Side-chain swaps in a minibinder against an AraC family transcriptional regulator

The target was an AraC family transcriptional regulator from a Gammaproteobacteria bacterium.

Target sequence: MQRKLREKGTTFKSILTEVREDLALKYIHDRKLTLTEISFMLGFSEMSSFSRAFKQWTGESSKEFRKLDKQYPQIVTA

Starting binder sequence: SFMGKIFEKLKLIYEILMGNDSVSPEQKRIVREKFENFKKAYENGDPNVKKFQSEFLSAISKVEESLEEKEEEENQ

This is the structural model for those sequences.
Amino acid sequence: MQRKLREKGTTFKSILTEVREDLALKYIHDRKLTLTEISFMLGFSEMSSFSRAFKQWTGESSKEFRKLDKQYPQIVTA
Amino acid sequence: SFMGKIFEKLKLIYEILMGNDSVSPEQKRIVREKFENFKKAYENGDPNVKKFQSEFLSAISKVEESLEEKEEEENQ
Repeated sequence: MQRKLREKGTTFKSILTEVREDLALKYIHDRKLTLTEISFMLGFSEMSSFSRAFKQWTGESSKEFRKLDKQYPQIVTA
Repeated sequence: SFMGKIFEKLKLIYEILMGNDSVSPEQKRIVREKFENFKKAYENGDPNVKKFQSEFLSAISKVEESLEEKEEEENQ
């Protein structure tokens, strides 16, 4: 029963969305990557599609998400 | 592990696409090639595994776009 329900509930597009979300959240913290680079690495053909999807997944724009992450890395000296 | 989680999900996508009759033999050949490159890199701990992961994801994204175009043509 559990295997059948899981297999029936899983679709190609659903799994692809999960992968893109997981990668986006990982890559957004990598300061060497631009948002444009992240978008194309996830397989989006346009930046606008990435931007819309990111906001849908996290509730925040990719620019705003990155801004909050920057609040702490500025302090590099002990 | 993070890449292990990604590998398992991309393997499911690979299996779905290879069993889909709407995916052309040429697209299946490309998808298979990119998946094998990614799988080998992951299993060997290749420092370039992120590159191969991105190439596979690009290949399956192109298949998704192709399938959507076929649906639009059939509705015309």

All structures and binding changes described here came from computational prediction, and none was measured.

1. The binder's Leu57→Arg variant was set against the starting design, the first reference, and its predicted binding was far inferior. Leu57, in helix 3, had rested against target Val19 and Leu42. With arginine the complex could not be modelled reliably, plausibly because a long, charged side chain was ill suited to this nonpolar patch.

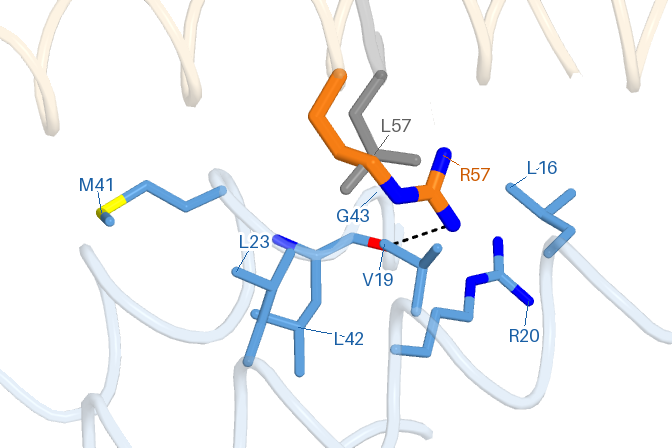
Leu57→Arg, with the old side chain in gray, the new one in orange and target residues, including Val19 and Leu42, in blue. Only one of the repeated predictions is pictured each time, with dashes for its possible hydrogen bonds; only those that persist from model to model count as bonds in the text.

2. When Leu57→Tyr was introduced into the reference, predicted binding declined. The tyrosine kept leucine's partners, reached target Leu16 and Arg20, and hydrogen-bonded to the Leu16 backbone. However, target Arg20 lost its bonds to binder Ser61 and Glu64, and binder Ile16 left target Phe12, suggesting that the ring fitted at its neighbours' expense. Leu57 stayed.

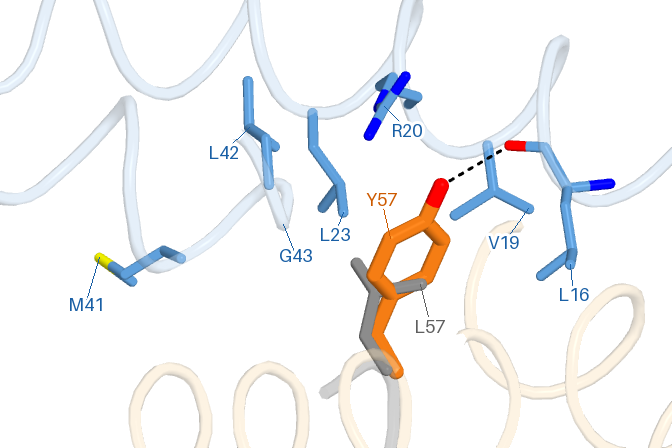
Leu57→Tyr among target Leu16, Val19, Arg20 and Leu42.

3. On prediction, Glu68→Tyr made binding no different. This helix 3 position gave up its salt bridge to target Lys13 and found no lasting replacement, while binder Ile60 lost touch with target Leu16. The bridge appeared dispensable. Swaps that made no difference were not carried forward.

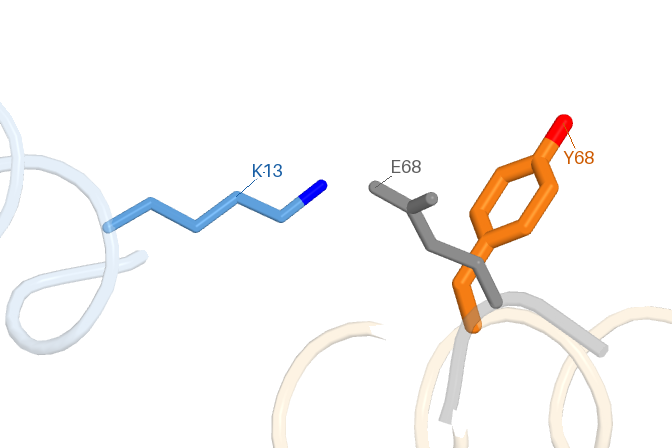
Glu68→Tyr beside target Lys13.

4. The Lys70→Glu design was indistinguishable from the reference in computed binding. Neither side chain at this helix 3 position engaged the target consistently, which probably explained why reversing the charge was tolerated.

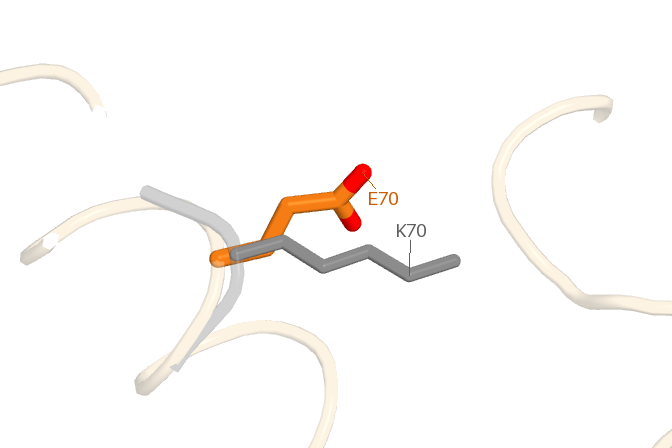
Lys70→Glu, with the old binder overlaid on the new pose and no target residue near enough to draw.

5. With Lys5→Asn in helix 1, modelled binding improved, and this design became the reference. Lysine had formed a salt bridge with target Asp22, whereas asparagine had no regular partner. Elsewhere, binder Glu64 came to lie against target Lys13. These contacts did not readily explain the gain.

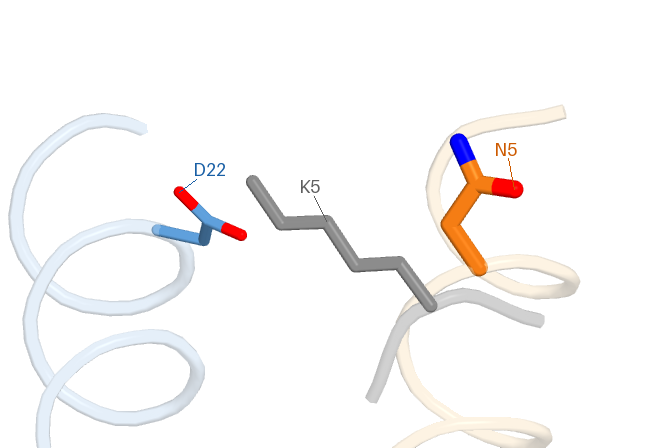
Lys5→Asn beside target Asp22.

6. Leu12→Ala was predicted to leave binding no different. The helix 1 leucine had leaned on target Ile15, which the shorter alanine only grazed, so this nonpolar contact seemed to contribute little.

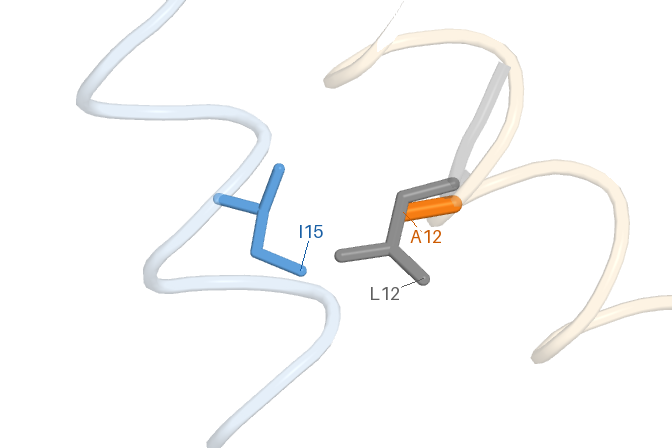
Leu12→Ala beside target Ile15.

7. Compared with the reference, the Ser61→Gly design was computed to bind about equally well. Serine, in helix 3, had hydrogen-bonded to target Arg20 and the backbone of target Gly43; glycine scarcely reached either. Such bonds compete with water, which may have limited their net worth.

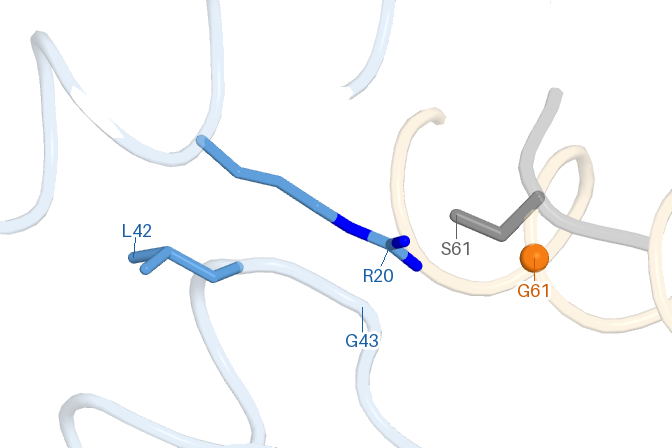
Ser61→Gly near target Arg20, Leu42 and Gly43.

8. When Gln53→Met was introduced into helix 3, predicted binding held steady. Methionine preserved the packing against target Leu23 but lost the hydrogen bond to target Tyr27, and binder Glu64 parted from target Lys13. The glutamine amide was apparently not essential.

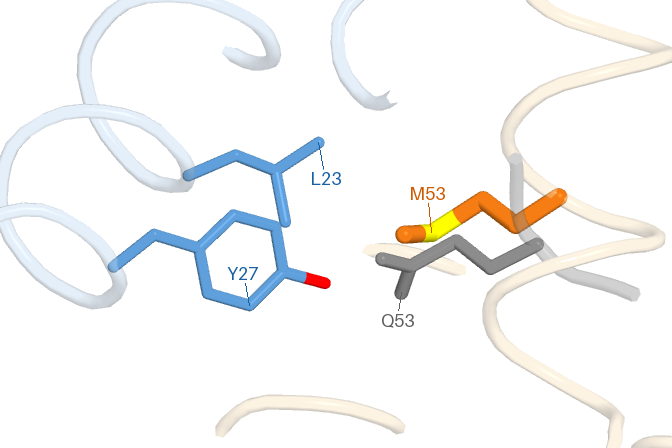
Gln53→Met near target Leu23 and Tyr27.

9. According to the prediction, Leu12→Tyr made binding neither stronger nor weaker. Tyrosine lay against target Ile15 as leucine had, while the contact between binder Glu64 and target Lys13 disappeared. Together with the alanine result, this suggested a position largely indifferent to size.

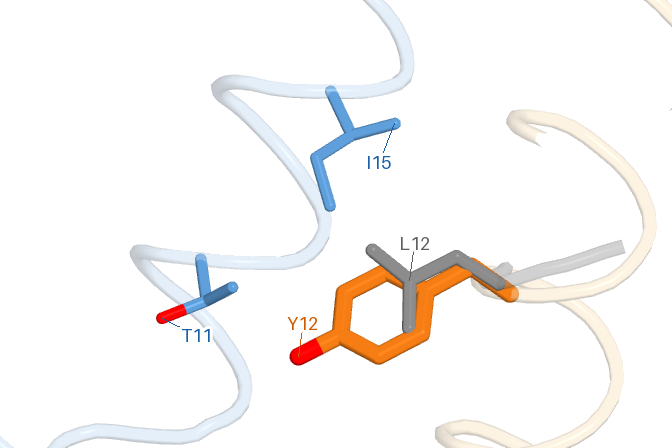
Leu12→Tyr near target Thr11 and Ile15.

10. The Ser58→Val design was superior to the reference in predicted binding and replaced it, carrying Asn5 along. Serine, in helix 3, had only skimmed target Gly43; valine lightly brushed target Phe40 as well. Binder Glu64 lost its contact with target Lys13 and its salt bridge to target Arg20. A nonpolar group may have suited the surroundings of Phe40, although such faint contacts left the cause uncertain.

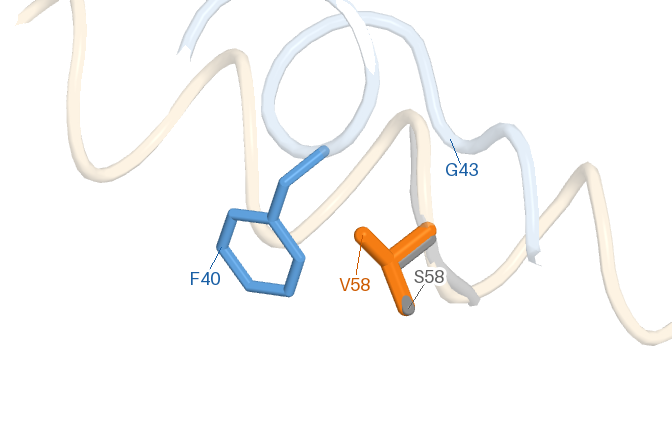
Ser58→Val near target Phe40 and Gly43.

11. With Lys50→Glu in helix 3, computed binding held level. Lysine had stretched along target Tyr27 and Met41; glutamate kept Tyr27 and formed a salt bridge with target Lys26. Binder Ser54 gained a hydrogen bond to the target Met41 backbone, and binder Glu64 left target Leu16. Gains and losses may have cancelled.

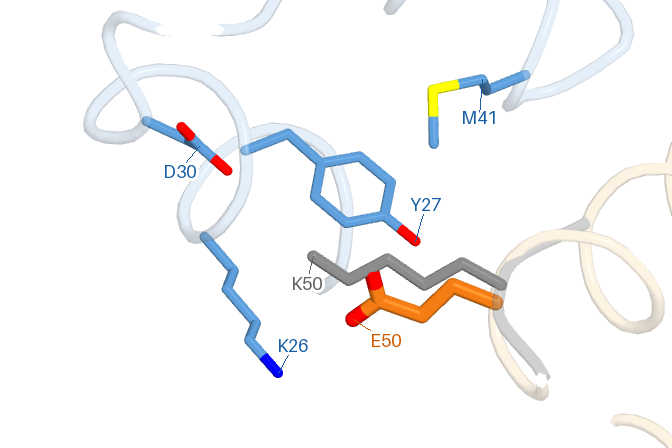
Lys50→Glu among target Lys26, Tyr27, Asp30 and Met41.

12. Ser61→His was predicted to make binding weaker, and serine was retained. Histidine still hydrogen-bonded to target Arg20 and touched target Gly43, but exchanged the Gly43 backbone bond for one to target Ser45 and reached target Phe44. Binder Ile60 gained target Phe12, while binder Glu64 lost target Leu16. Since glycine had been tolerated here, added bulk was a likelier cause than the missing backbone bond.

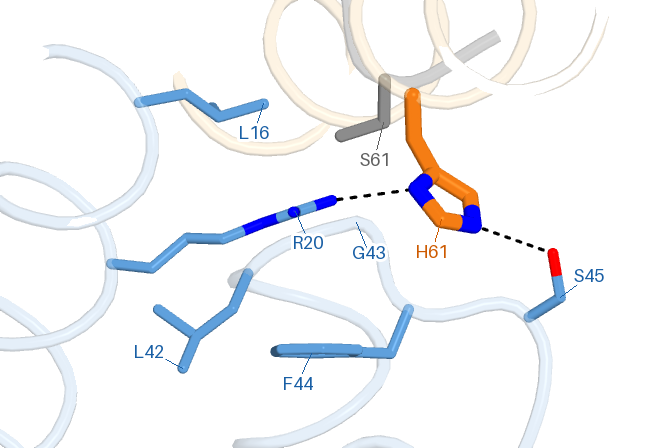
Ser61→His among target Arg20, Gly43, Phe44 and Ser45.

13. Gln53→Met, set this time against the reference containing Val58, gave indistinguishable predicted binding. Methionine again kept target Leu23 and forfeited the bond to target Tyr27. Binder Glu64 regained its salt bridge to target Arg20 but slipped off target Leu16. The Tyr27 bond thus looked optional in both backgrounds.

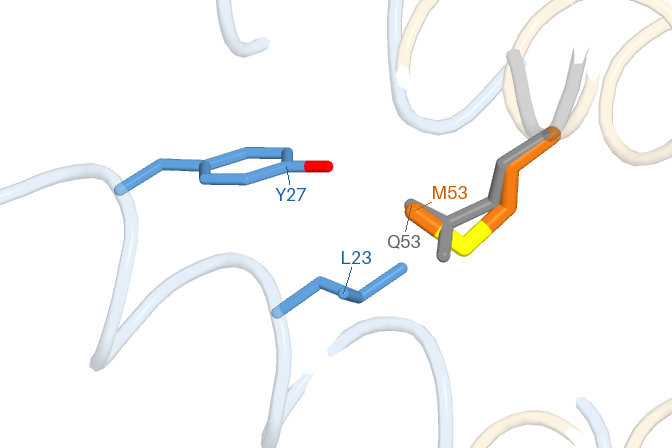
Gln53→Met beside target Leu23 and Tyr27.

14. When Phe2→Met was placed in helix 1, modelled binding stayed about the same. The ring had covered target Asp22, Leu23 and Lys26, of which methionine retained only Lys26. New contacts may have compensated: binder Ile6 met target Asp22, and binder Ser54 hydrogen-bonded to the target Met41 backbone.

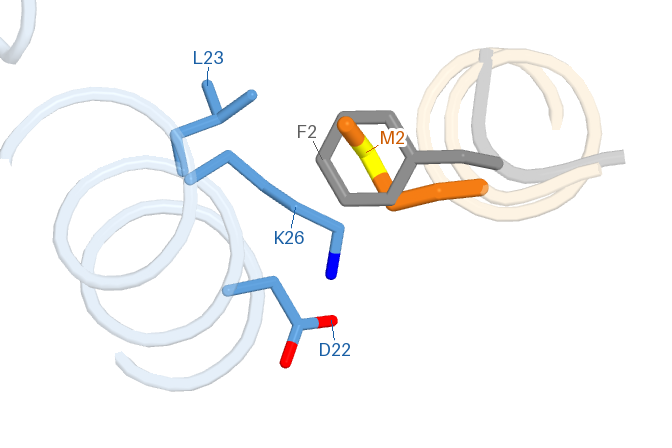
Phe2→Met near target Asp22, Leu23 and Lys26.

15. On prediction, Ile6→Val made no difference to binding. The helix 1 isoleucine had spanned target Val19 and Leu23, and valine, a carbon shorter, held only Leu23. Binder Lys50 gained a salt bridge to target Asp30. A little less reach seemed acceptable here.

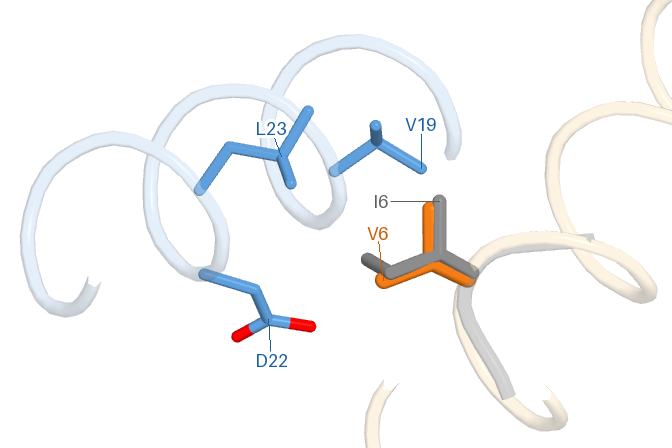
Ile6→Val near target Val19, Asp22 and Leu23.

16. The Ile60→Val design matched the reference in computed binding. Valine, in helix 3, kept the contact with target Leu16 and added target Phe12, which binder Leu67 released. Binder Glu64 traded target Leu16 for a salt bridge with target Arg20. The packing appeared to rearrange at little net cost.

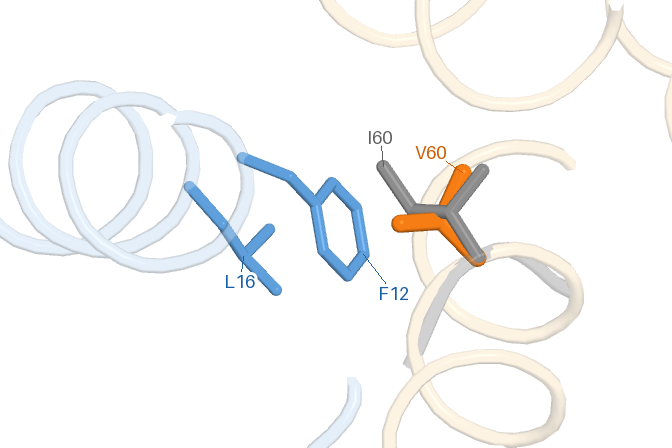
Ile60→Val near target Phe12 and Leu16.

17. When Ser22→Leu was introduced into a binder loop, predicted binding held steady. Neither residue made lasting contact with the target, so the added nonpolar surface presumably went unused.

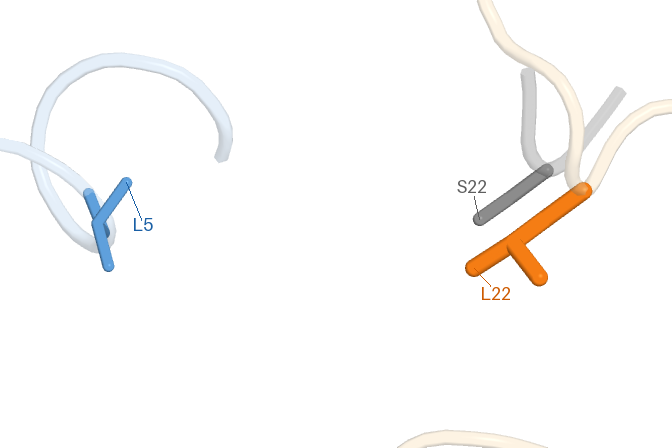
Ser22→Leu with target Leu5.

18. Ile6→Leu was predicted to make binding weaker and was not kept. Leucine met target Val19 and Leu23 just as isoleucine had. Binder Lys50 and Glu64 gained salt bridges to target Asp30 and Arg20, respectively, and binder Leu57 reached target Val19. However, binder Ser61 lost its bond to the target Gly43 backbone, and binder Leu67 left target Phe12. The contacts gave no clear explanation, but the tolerance of valine hinted that branching at the β-carbon suited this site.

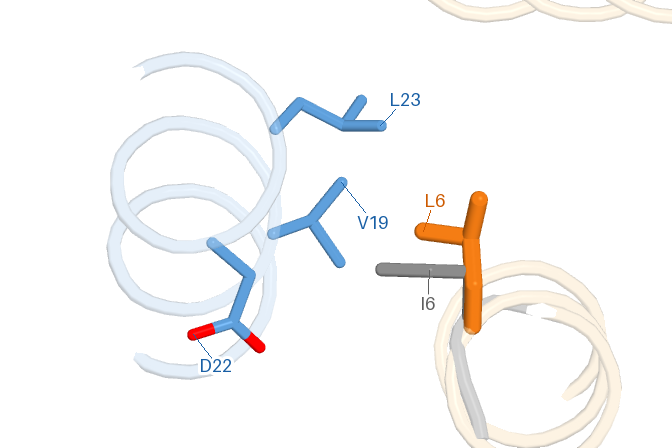
Ile6→Leu near target Val19, Asp22 and Leu23.

The best design overall was Lys5→Asn/Ser58→Val. Its interface was modelled with confidence, and its predicted binding was far better than that of the starting design.

Final binder sequence: SFMGNIFEKLKLIYEILMGNDSVSPEQKRIVREKFENFKKAYENGDPNVKKFQSEFLVAISKVEESLEEKEEEENQ

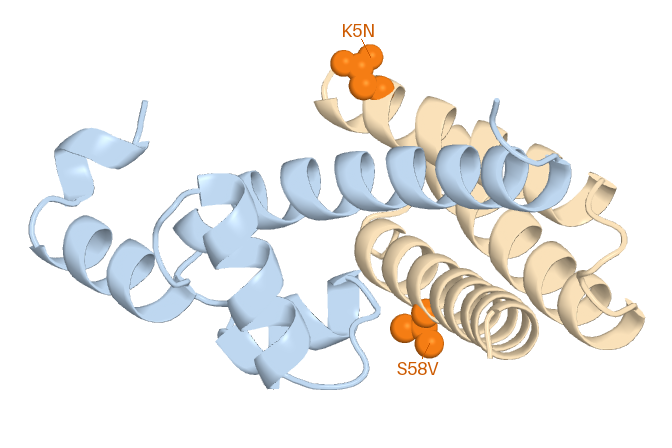
The final complex, with the target in pale blue, the binder in pale orange and the Lys5→Asn/Ser58→Val side chains as orange spheres.

The predictions favored a binder that laid helices 1 and 3 over the target's nonpolar Phe12, Ile15, Leu16, Val19, Leu23 and Leu42. Hydrophobic binder residues supplied most of this cover, among them Ile6, Leu10, Ile13, Ile16, Leu17, Leu57 and Ile60. Alongside them, binder Lys9 paired with target Glu18 and Asp22. Binder positions 9, 10, 13, 16 and 17 were never varied, so their roles rested on modelled contacts alone.

Within the binder, the predictions favored leucine at 57, a β-branched isoleucine or valine at 6, and a small residue at 61. They disfavored tyrosine and especially arginine at 57, leucine at 6, and histidine at 61, while positions 2, 12, 22, 50, 53, 60, 68 and 70 accepted the alternatives tried. Asparagine was preferred to lysine at 5 and valine to serine at 58, although neither made firm contact with the target. Extra hydrogen bonds or salt bridges were no reliable guide to predicted binding, which was best served by preserving the nonpolar fit and adjusting residues at its margin.